# Substitutions in an antibody Fv against an Acinetobacter LprI-domain protein

The target, a lysozyme inhibitor LprI N-terminal domain-containing protein from Acinetobacter: MISAQAAAIAQQGYSETYTRCINHAYGQTEVLQKCVDQELKQHKKRLKKSYRDYYKVSGQHQANVIQQYELWERRVQSQCYTAMDNQFGRLQQSRCILAQVIEQANYYGTRYIP

The starting Fv: VH: QVQLVQSGAEVKKPGSSVKVSCKASGGSISDFAISWVRQAPGQGLEWMGWIDADDGATNYAQKFQGRVIITADESSNTAYMELNSLKSEDTAVYYCAKNDDDDSDDFDNPFEYYFDIWGQGTMVTVSS VL: DIVLTQTPLSLPVSLGDQASISCRSSQSFLGPAGLQRRHWYLQKPGQSPKLLIYKLSKRASGVPDRFSGSGSGTDFTLKISRVEAEDLGVYFCSQSRVMPTTTFGAGTKLELK

The two are predicted to dock like this:
């Protein structure tokens, strides 16, 4: 039986590996950071592939696809990056970036036209 | 530390092809991207194209589209650039360069494209 | 279709001078992330290019603090506070895009008067 939290995370695009990692971190910031870093690495790869696939089918709108991606990067930097330079601040930044990367990868994946 | 070592100089006739190799050491080519950049004598730098050896994705500058083929062979840890239908204006030094992805430092986006390590260059001379 | 216009193309200096090299992008719509795709390379005679400044203003490993990069809008600049003999060579600006393409400026030759 899948827990309600695990099911919700899977629906948002987070992996089961991430859910297990978080649940076994027992709130330790350094372990949570490792969980986020591993998940982010996978989703950066997914974002890269989904963007490339989306770009490839955009035809004459490819310049606009590039521009929209660059605007998204600006939003991530304004929303996620802070001046805080401690362990907690880095974790919060990483979690924010992870959420944004997952959302953007899903956006490119759901807008792919077969 | 990653190092890129390129194949030796070549002299080619117009209409022929050249294939330049770029062997990586100190790291796997599947962990980074490779670009090819050329420099004609006395001229500036001209980006030709790029490969991500992890998924085989490539992109070529419009000027070279249809004439350039960039490949990677993980088993030999080597990237290749093949330029077809050579002309005299293709006489240049050809460089391979490693793209730094820098994922571990700042949680930057996945599309950071600057060249932190360069090969020594391969002179290709196209003459009759 | 980015074009980088680099000025000057030749910059004669005396050792100890301050030097400034400019690069202008033909693309007028660039946010903060686009500015971070602007880099500088130095090619000394007989050598491969080497990364000097990346992400607009960050110095590559081993690059002295007399080198600085900055920019806004379509313009970015490399400054050398005190030119030394080891700084002579050709400086190239570059701009990259997310479906990876890279454009280089024509180069600025920093040379002794």
């Amino acid at each position: 039986m899948i827990s309600a939290q695990a099911a919700a995370i899977a629906q948002q695009g987070y992996s089961e590996t991430y859910t297990r990692c978080i649940n076994h971190a027992y709130g330790q910031t350094e372990v949570l950071q490792k969980c986020v870093d591993q998940e982010l690495k996978q989703h950066k790869k997914r974002l890269k592939k989904s963007y490339r696939d989306y770009y490839k089918v955009s035809g004459q709108h490819q310049a606009n696809v590039i521009q929209q991606y660059e605007l998204w990067e600006r939003r991530v930097q304004s929303q996620c990056y802070t001046a805080m330079d401690n362990q907690f601040g880095r974790l919060q930044q990483s979690r924010c970036i992870l959420a944004q990367v997952i959302e953007q990868a899903n956006y490119y994946g759901t807008r792919y036209i077969p | 530390q990653v190092q890129l070592v390129q194949s030796g100089a070549e002299v080619k006739k117009p209409g022929s092809s050249v294939k330049v190799s770029c062997k990586a050491s100190g790291g796997s080519i599947s962990d980074f991207a490779i670009s090819w950049v050329r420099q004609a004598p006395g001229q500036g730098l001209e980006w030709m194209g790029w490969i991500d050896a992890d998924d085989g994705a490539t992109n070529y500058a419009q000027k070279f589209q249809g004439r350039v083929i960039i490949t990677a062979d993980e088993s030999s840890n080597t990237a290749y650039m093949e330029l077809n239908s050579l002309k005299s204006e293709d006489t240049a030094v050809y460089y391979c360069a490693k793209n730094d992805d820098d994922d571990s430092d700042d949680f930057d986006n996945p599309f950071e494209y600057y060249f932190d390590i360069w090969g020594q260059g391969t002179m290709v001379t196209v003459s009759s | 279709d980015i074009v980088l216009t680099q000025t000057p193309l030749s910059l004669p200096v005396s050792l100890g001078d301050q030097a400034s090299i400019s690069c202008r992008s033909s693309q007028s719509f660039l946010g903060p992330a686009g500015l971070q795709r602007r880099h500088w390379y130095l090619q000394k005679p007989g050598q491969s290019p080497k990364l000097l400044i990346y992400k607009l203003s960050k110095r590559a490993s081993g690059v002295p603090d007399r080198f600085s990069g900055s920019g806004s809008g379509t313009d970015f600049t490399l400054k050398i506070s005190r030119v030394e003999a080891e700084d002579l060579g050709v400086y190239f600006c570059s701009q990259s895009r997310v479906m990876p393409t890279t454009t280089f400026g024509a180069g600025t030759k920093l040379e002794l008067k």

The site was mostly helical. A basic stretch (Lys41, Lys44, Lys45, Lys48, Lys49, Arg52) and an acidic pair (Glu70, Glu73) flanked Tyr51, Tyr55 and Tyr69. Numbering is sequential along each chain. All structures and outcomes here were computed predictions, not measurements.

## Heavy-chain phenylalanine 111 to glutamate and tyrosine 113 to phenylalanine; light-chain methionine 99 to aspartate

Phe111 lay against target Lys48, Tyr51 and Tyr69, Tyr113 grazed Arg52, and Met99 met Tyr55. This mutant was predicted to fall behind the starting design. It could not be placed reliably, but charges probably suited that aromatic surface poorly.

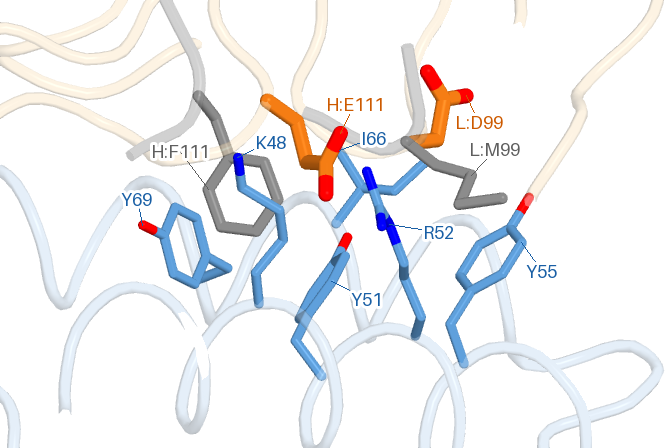
Heavy-chain Glu111 and light-chain Asp99 overlaid on the earlier pose near target Tyr51 and Tyr55, with old side chains gray, new ones orange and target residues blue. Dashes in these pictures mark polar contacts in a single prediction; only those that persist from model to model count as bonds in the text.

## Heavy-chain aspartate 55 to threonine and phenylalanine 111 to glutamate

Asp55 formed a salt bridge with target Arg52, near Phe111's aromatic patch. The modelled mutant bound less strongly than the starting design. Again no dependable pose emerged, casting suspicion on the shared glutamate.

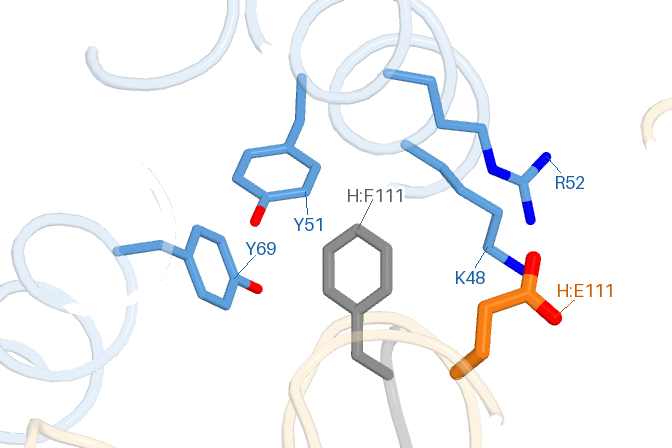
Heavy-chain Glu111 overlaid on the earlier pose, with target Lys48, Tyr51 and Tyr69.

## Heavy-chain asparagine 109 to glycine; light-chain valine 98 to leucine

Asn109 hydrogen-bonded to target Glu73, and Val98 touched Tyr51, Ile66 and Tyr69. Predicted affinity held about steady. The hydrogen bond and Tyr51 contact disappeared, perhaps offset by heavy-chain Asp54 pairing with target Lys49.

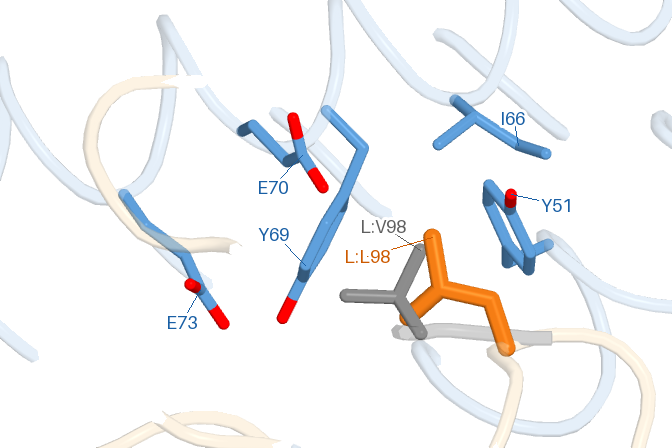
Light-chain valine 98 to leucine, with target Tyr51, Ile66 and Tyr69.

## Heavy-chain proline 110 to valine; light-chain proline 32 to tyrosine

The prolines rested on target Leu47 and Arg74, respectively. Replacing them seemed to help modelled binding, and this mutant became the current lead. Val110 met target Lys44 and Lys48, with a backbone hydrogen bond to the latter, while Tyr32 reached Gln77. Either substitution could have been responsible.

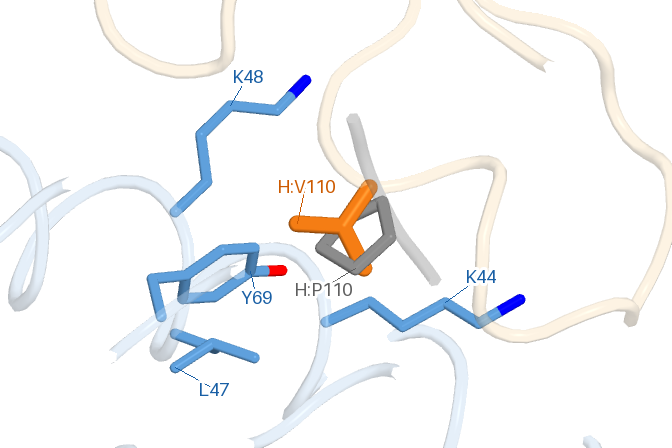
Heavy-chain proline 110 to valine, with target Lys44, Leu47 and Lys48.

## Heavy-chain valine 110 to tryptophan; light-chain arginine 97 to aspartate

Val110 contacted target Lys44 and Lys48, and Arg97 paired with Glu70. Predicted affinity was compromised relative to the current lead. Trp110 reached target Leu47 and Val101 but lost the backbone bond. Asp97 held no contact, plausibly repelled by Glu70.

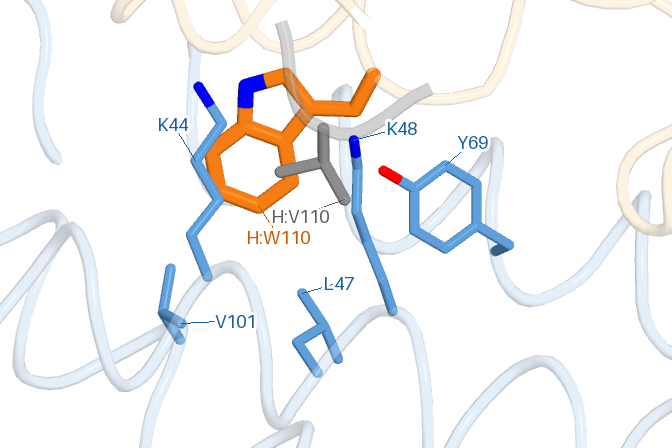
Heavy-chain valine 110 to tryptophan, with target Lys44, Leu47 and Val101.

## Heavy-chain aspartate 103 to tyrosine and phenylalanine 107 to serine; light-chain glycine 34 to glutamine

Only Phe107 had steady contacts, including target Trp72, Tyr81 and Ile97. The computed verdict was favorable, making this the current lead. Tyr103 lay along target Lys41, Lys44, Lys45 and Lys48, Ser107 made a backbone bond to Lys44, and Gln34 brushed Glu73. Heavy-chain Asp105 and Asp106 gained salt bridges to target Lys44 and Arg90, suggesting a better fit for the whole loop.

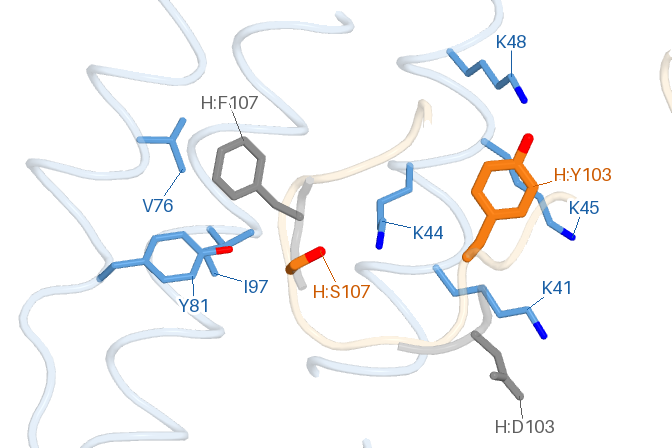
The new heavy-chain Tyr103 and Ser107, with target Lys41, Lys44, Lys48 and Tyr81.

## Heavy-chain aspartate 52 to asparagine, alanine 57 to arginine and phenylalanine 111 to serine

Asp52 paired with target Arg52, Ala57 grazed Arg52 and Lys56, and Phe111 covered the aromatic patch. The mutant was expected to come out level with the current lead. Asn52 and Ser111 kept only glancing contacts, but a salt bridge from Arg57 to target Asp53 may have compensated.

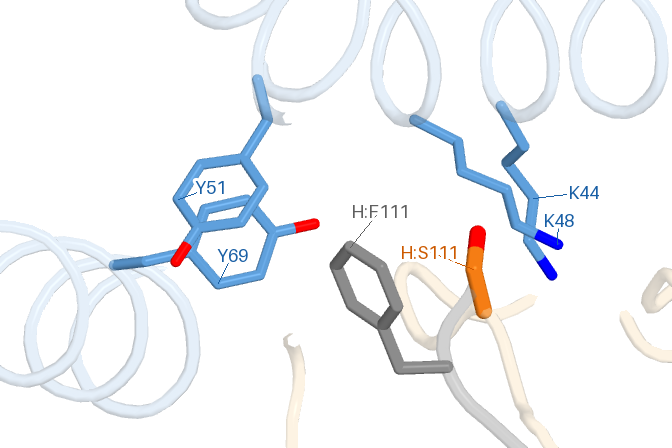
Heavy-chain phenylalanine 111 to serine, with target Lys48, Tyr51 and Tyr69.

## Heavy-chain serine 107 to phenylalanine and asparagine 109 to phenylalanine; light-chain tyrosine 32 to proline

Ser107 and Asn109 made backbone bonds to target Lys44, and Tyr32 to Gln77. The modelled mutant bound about as strongly as the current lead. Those bonds vanished and Phe107 found no partner, but Phe109 settled against target Trp72, Glu73 and Ile97, possibly repaying the loss.

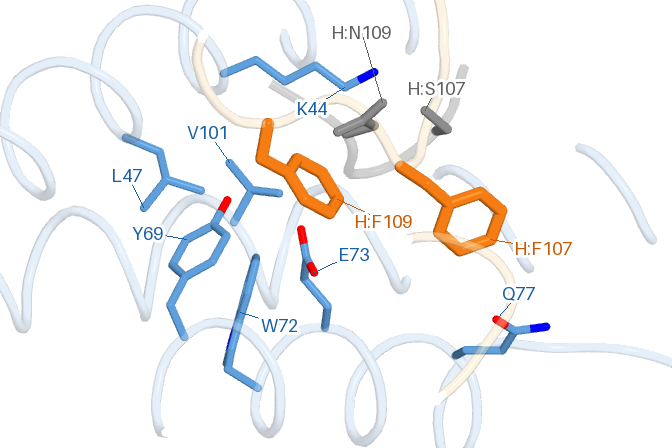
The new heavy-chain Phe107 and Phe109, with target Lys44, Trp72 and Glu73.

## Heavy-chain aspartate 55 to glutamate and tyrosine 103 to glutamate; light-chain tyrosine 32 to leucine

Asp55 bridged to target Arg52, Tyr103 lined the lysines, and Tyr32 met Gln77. Predicted affinity was essentially retained. Glu55 switched to target Lys49, Glu103 stayed against Lys41 and Lys45, and Leu32 kept the Gln77 backbone bond. The basic stretch apparently tolerated both acids.

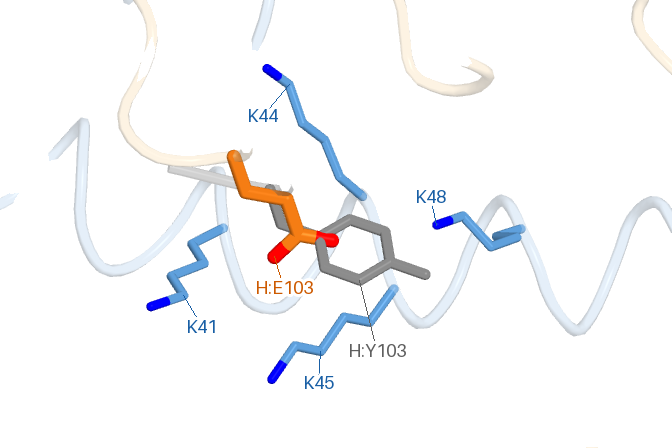
Heavy-chain tyrosine 103 to glutamate, with target Lys41, Lys44, Lys45 and Lys48.

## Heavy-chain asparagine 59 to arginine; light-chain tyrosine 32 to methionine and arginine 97 to lysine

Asn59 had no steady partner, Tyr32 met target Gln77, and Arg97 engaged Ile66 and Glu70. These substitutions seemed to hurt modelled binding badly. Arg59 and Met32 only skimmed the target, and Lys97 lost Glu70, suggesting that charge could not replace arginine's reach and shape.

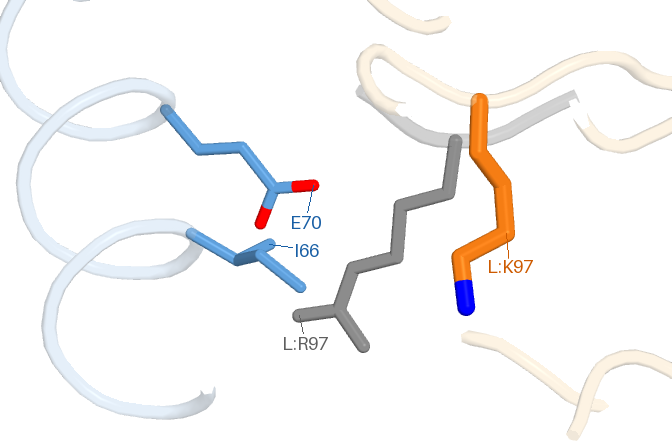
Light-chain arginine 97 to lysine, with target Ile66 and Glu70.

## Heavy-chain alanine 57 to glutamine and tyrosine 103 to glutamine; light-chain arginine 37 to histidine

Ala57 grazed target Arg52, Tyr103 covered the lysines, and Arg37 paired with Glu73. Predicted affinity was reduced. Gln57 leaned on target Arg52, but Gln103 scarcely reached the lysines and His37 offered Glu73 only a hydrogen bond. Lost packing and charge pairing probably both contributed.

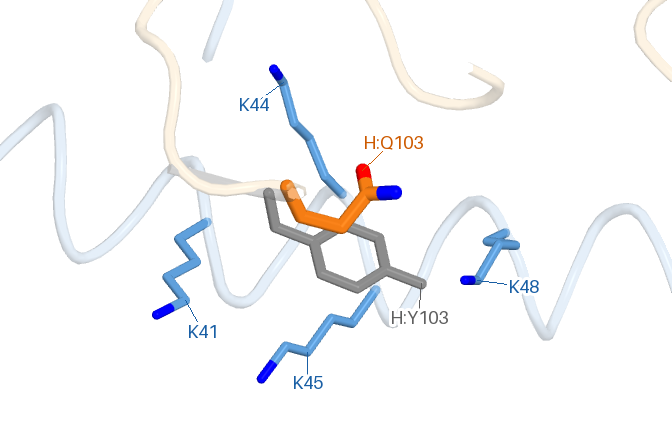
Heavy-chain tyrosine 103 to glutamine, with target Lys41, Lys44 and Lys48.

## Heavy-chain serine 107 to asparagine; light-chain arginine 97 to phenylalanine

Ser107 bonded to target Lys44, and Arg97 to Glu70. The computed effect was unfavorable. The Fv shifted, Asn107 made a backbone bond to target Tyr81, and Phe97 disengaged, again implicating the Glu70 bridge.

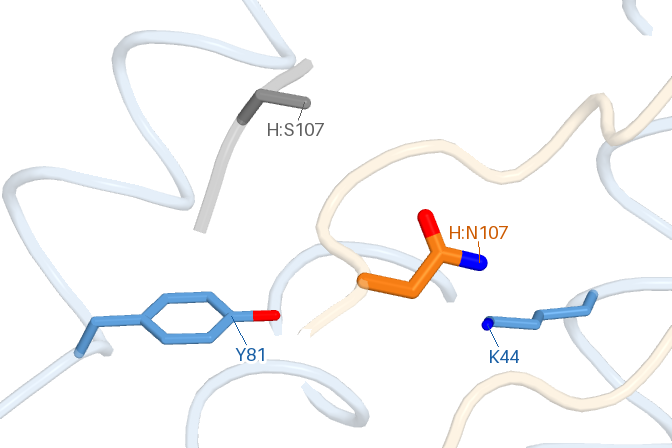
Heavy-chain serine 107 to asparagine near target Lys44 and Tyr81, with the old binder overlaid on the new pose.

## Heavy-chain aspartate 54 to glutamate, asparagine 109 to serine and phenylalanine 111 to tryptophan

Asp54 lacked a steady partner, Asn109 bonded to target Lys44, and Phe111 touched Lys48, Tyr51 and Tyr69. The mutant was predicted to come out ahead and became the current lead. Glu54 grazed target Lys49, Ser109 kept the backbone bond, and Trp111 spanned Lys48, Tyr51 and Arg52. A broad indole could suit those cationic side chains, although its contribution was not isolated.

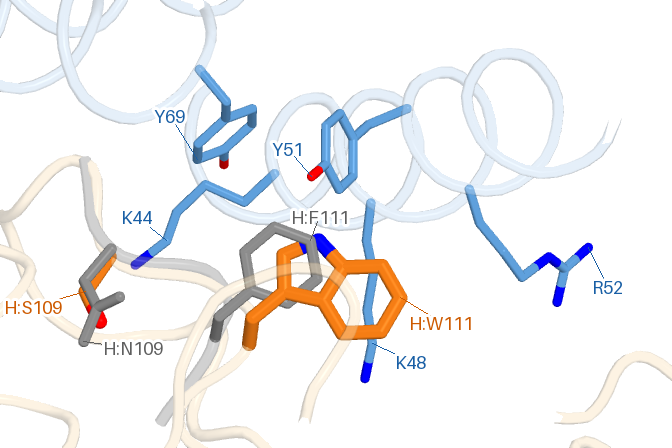
The new heavy-chain Ser109 and Trp111, with target Lys44, Lys48, Tyr51 and Arg52.

## Heavy-chain aspartate 55 to leucine and serine 104 to threonine; light-chain tyrosine 32 to tryptophan

Asp55 paired with target Arg52, Ser104 brushed Lys41, and Tyr32 touched Gln77 and Tyr81. The modelled mutant bound far less strongly than the current lead. Trp32 made extensive contacts around target Trp72 and Ile97, but Leu55 lost the salt bridge and Thr104 sat free. Heavy-chain Ser107 and Asp108 also lost contacts, perhaps crowded out by the indole.

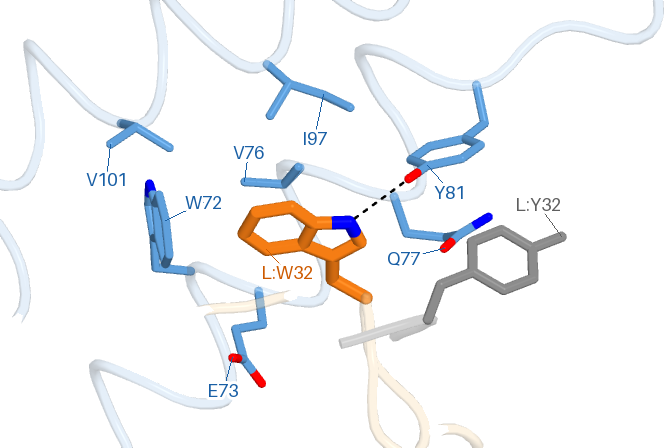
Light-chain tyrosine 32 to tryptophan, with target Trp72, Tyr81 and Ile97.

## Heavy-chain aspartate 55 to asparagine and aspartate 106 to leucine; light-chain glycine 31 to alanine

The aspartates bridged to target Arg52 and Arg90, while Gly31 skimmed Glu73 and Gln77. Predicted affinity fell sharply. Asn55 hydrogen-bonded to target Asp53 and Lys56, Leu106 met Asp37 and Lys41, and Ala31 touched Arg74. These were apparently poor replacements for the salt bridges.

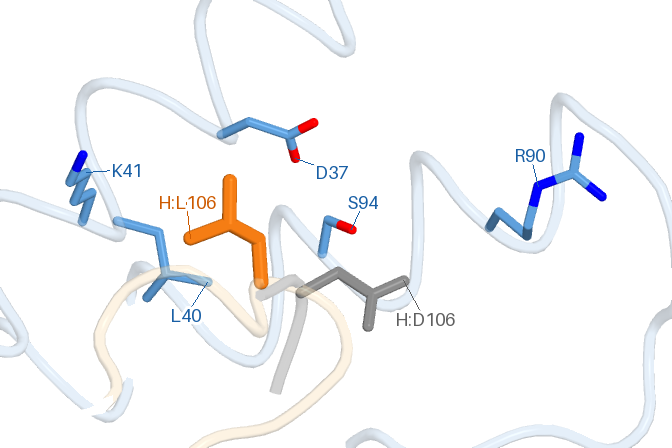
Heavy-chain aspartate 106 to leucine, with target Asp37, Lys41 and Arg90.

## Heavy-chain serine 109 to glycine and tyrosine 113 to leucine

Ser109 bonded to target Lys44, while Tyr113 had no steady target contact. The pair seemed to hurt modelled binding. Leu113 stayed unengaged, and both Gly109 and heavy-chain Ser107 lost their Lys44 bonds. Glycine had been tolerated earlier, so the cost may have reflected the remodelled loop or Leu113.

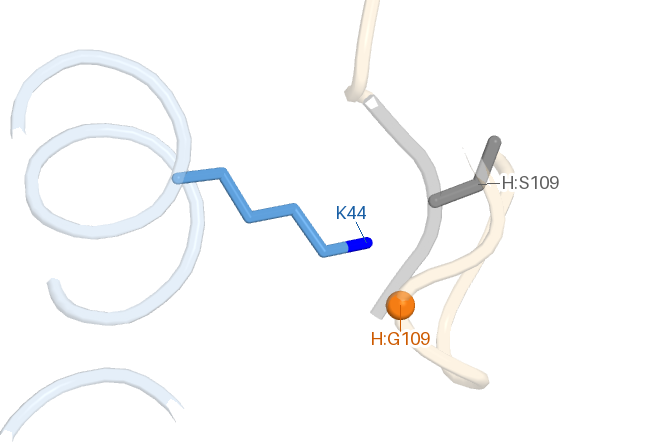
Heavy-chain serine 109 to glycine, with target Lys44.

## Heavy-chain serine 107 to arginine and serine 109 to proline; light-chain arginine 97 to lysine

Both serines made backbone bonds to target Lys44, and Arg97 paired with Glu70. Predicted affinity was severely compromised. Arg107 and Pro109 contacted target Tyr81 instead, and Lys97 hardly reached Glu70, probably loosening both sides of the interface.

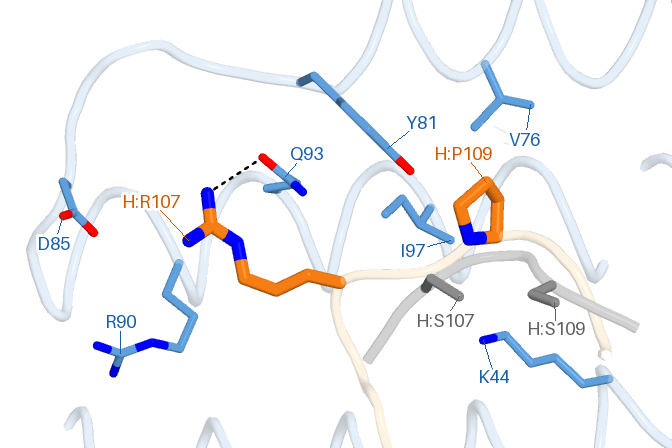
The new heavy-chain Arg107 and Pro109, with target Lys44, Val76 and Tyr81.

## The final design and what the target favored

The best design overall: VH: QVQLVQSGAEVKKPGSSVKVSCKASGGSISDFAISWVRQAPGQGLEWMGWIDAEDGATNYAQKFQGRVIITADESSNTAYMELNSLKSEDTAVYYCAKNDDDYSDDSDSVWEYYFDIWGQGTMVTVSS VL: DIVLTQTPLSLPVSLGDQASISCRSSQSFLGYAQLQRRHWYLQKPGQSPKLLIYKLSKRASGVPDRFSGSGSGTDFTLKISRVEAEDLGVYFCSQSRVMPTTTFGAGTKLELK

It carried heavy-chain Glu54, Tyr103, Ser107, Ser109, Val110 and Trp111 with light-chain Tyr32 and Gln34, and was predicted to bind far better than the start.

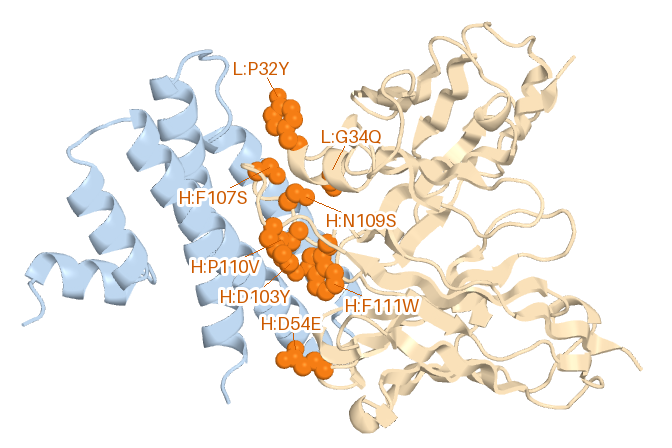
The final complex, with the target pale blue, the binder pale orange and substituted side chains as orange spheres.

Because substitutions came in groups, individual preferences remained inferences. On the heavy chain, the predictions favored acids at 55, 105 and 106 facing target Arg52, Lys44 and Arg90, and aromatics at 103 and 111 against the basic stretch. They also favored serines at 107 and 109, with backbone bonds to target Lys44, and a compact valine at 110. On the light chain, they favored arginines at 37 and especially 97, opposite target Glu73 and Glu70. Every mutant that replaced Arg97 fell behind.

The predictions argued against glutamate at heavy-chain 111, a neutral residue at heavy-chain 55, and tryptophan at heavy-chain 110 or light-chain 32, where added packing came with the loss of polar contacts.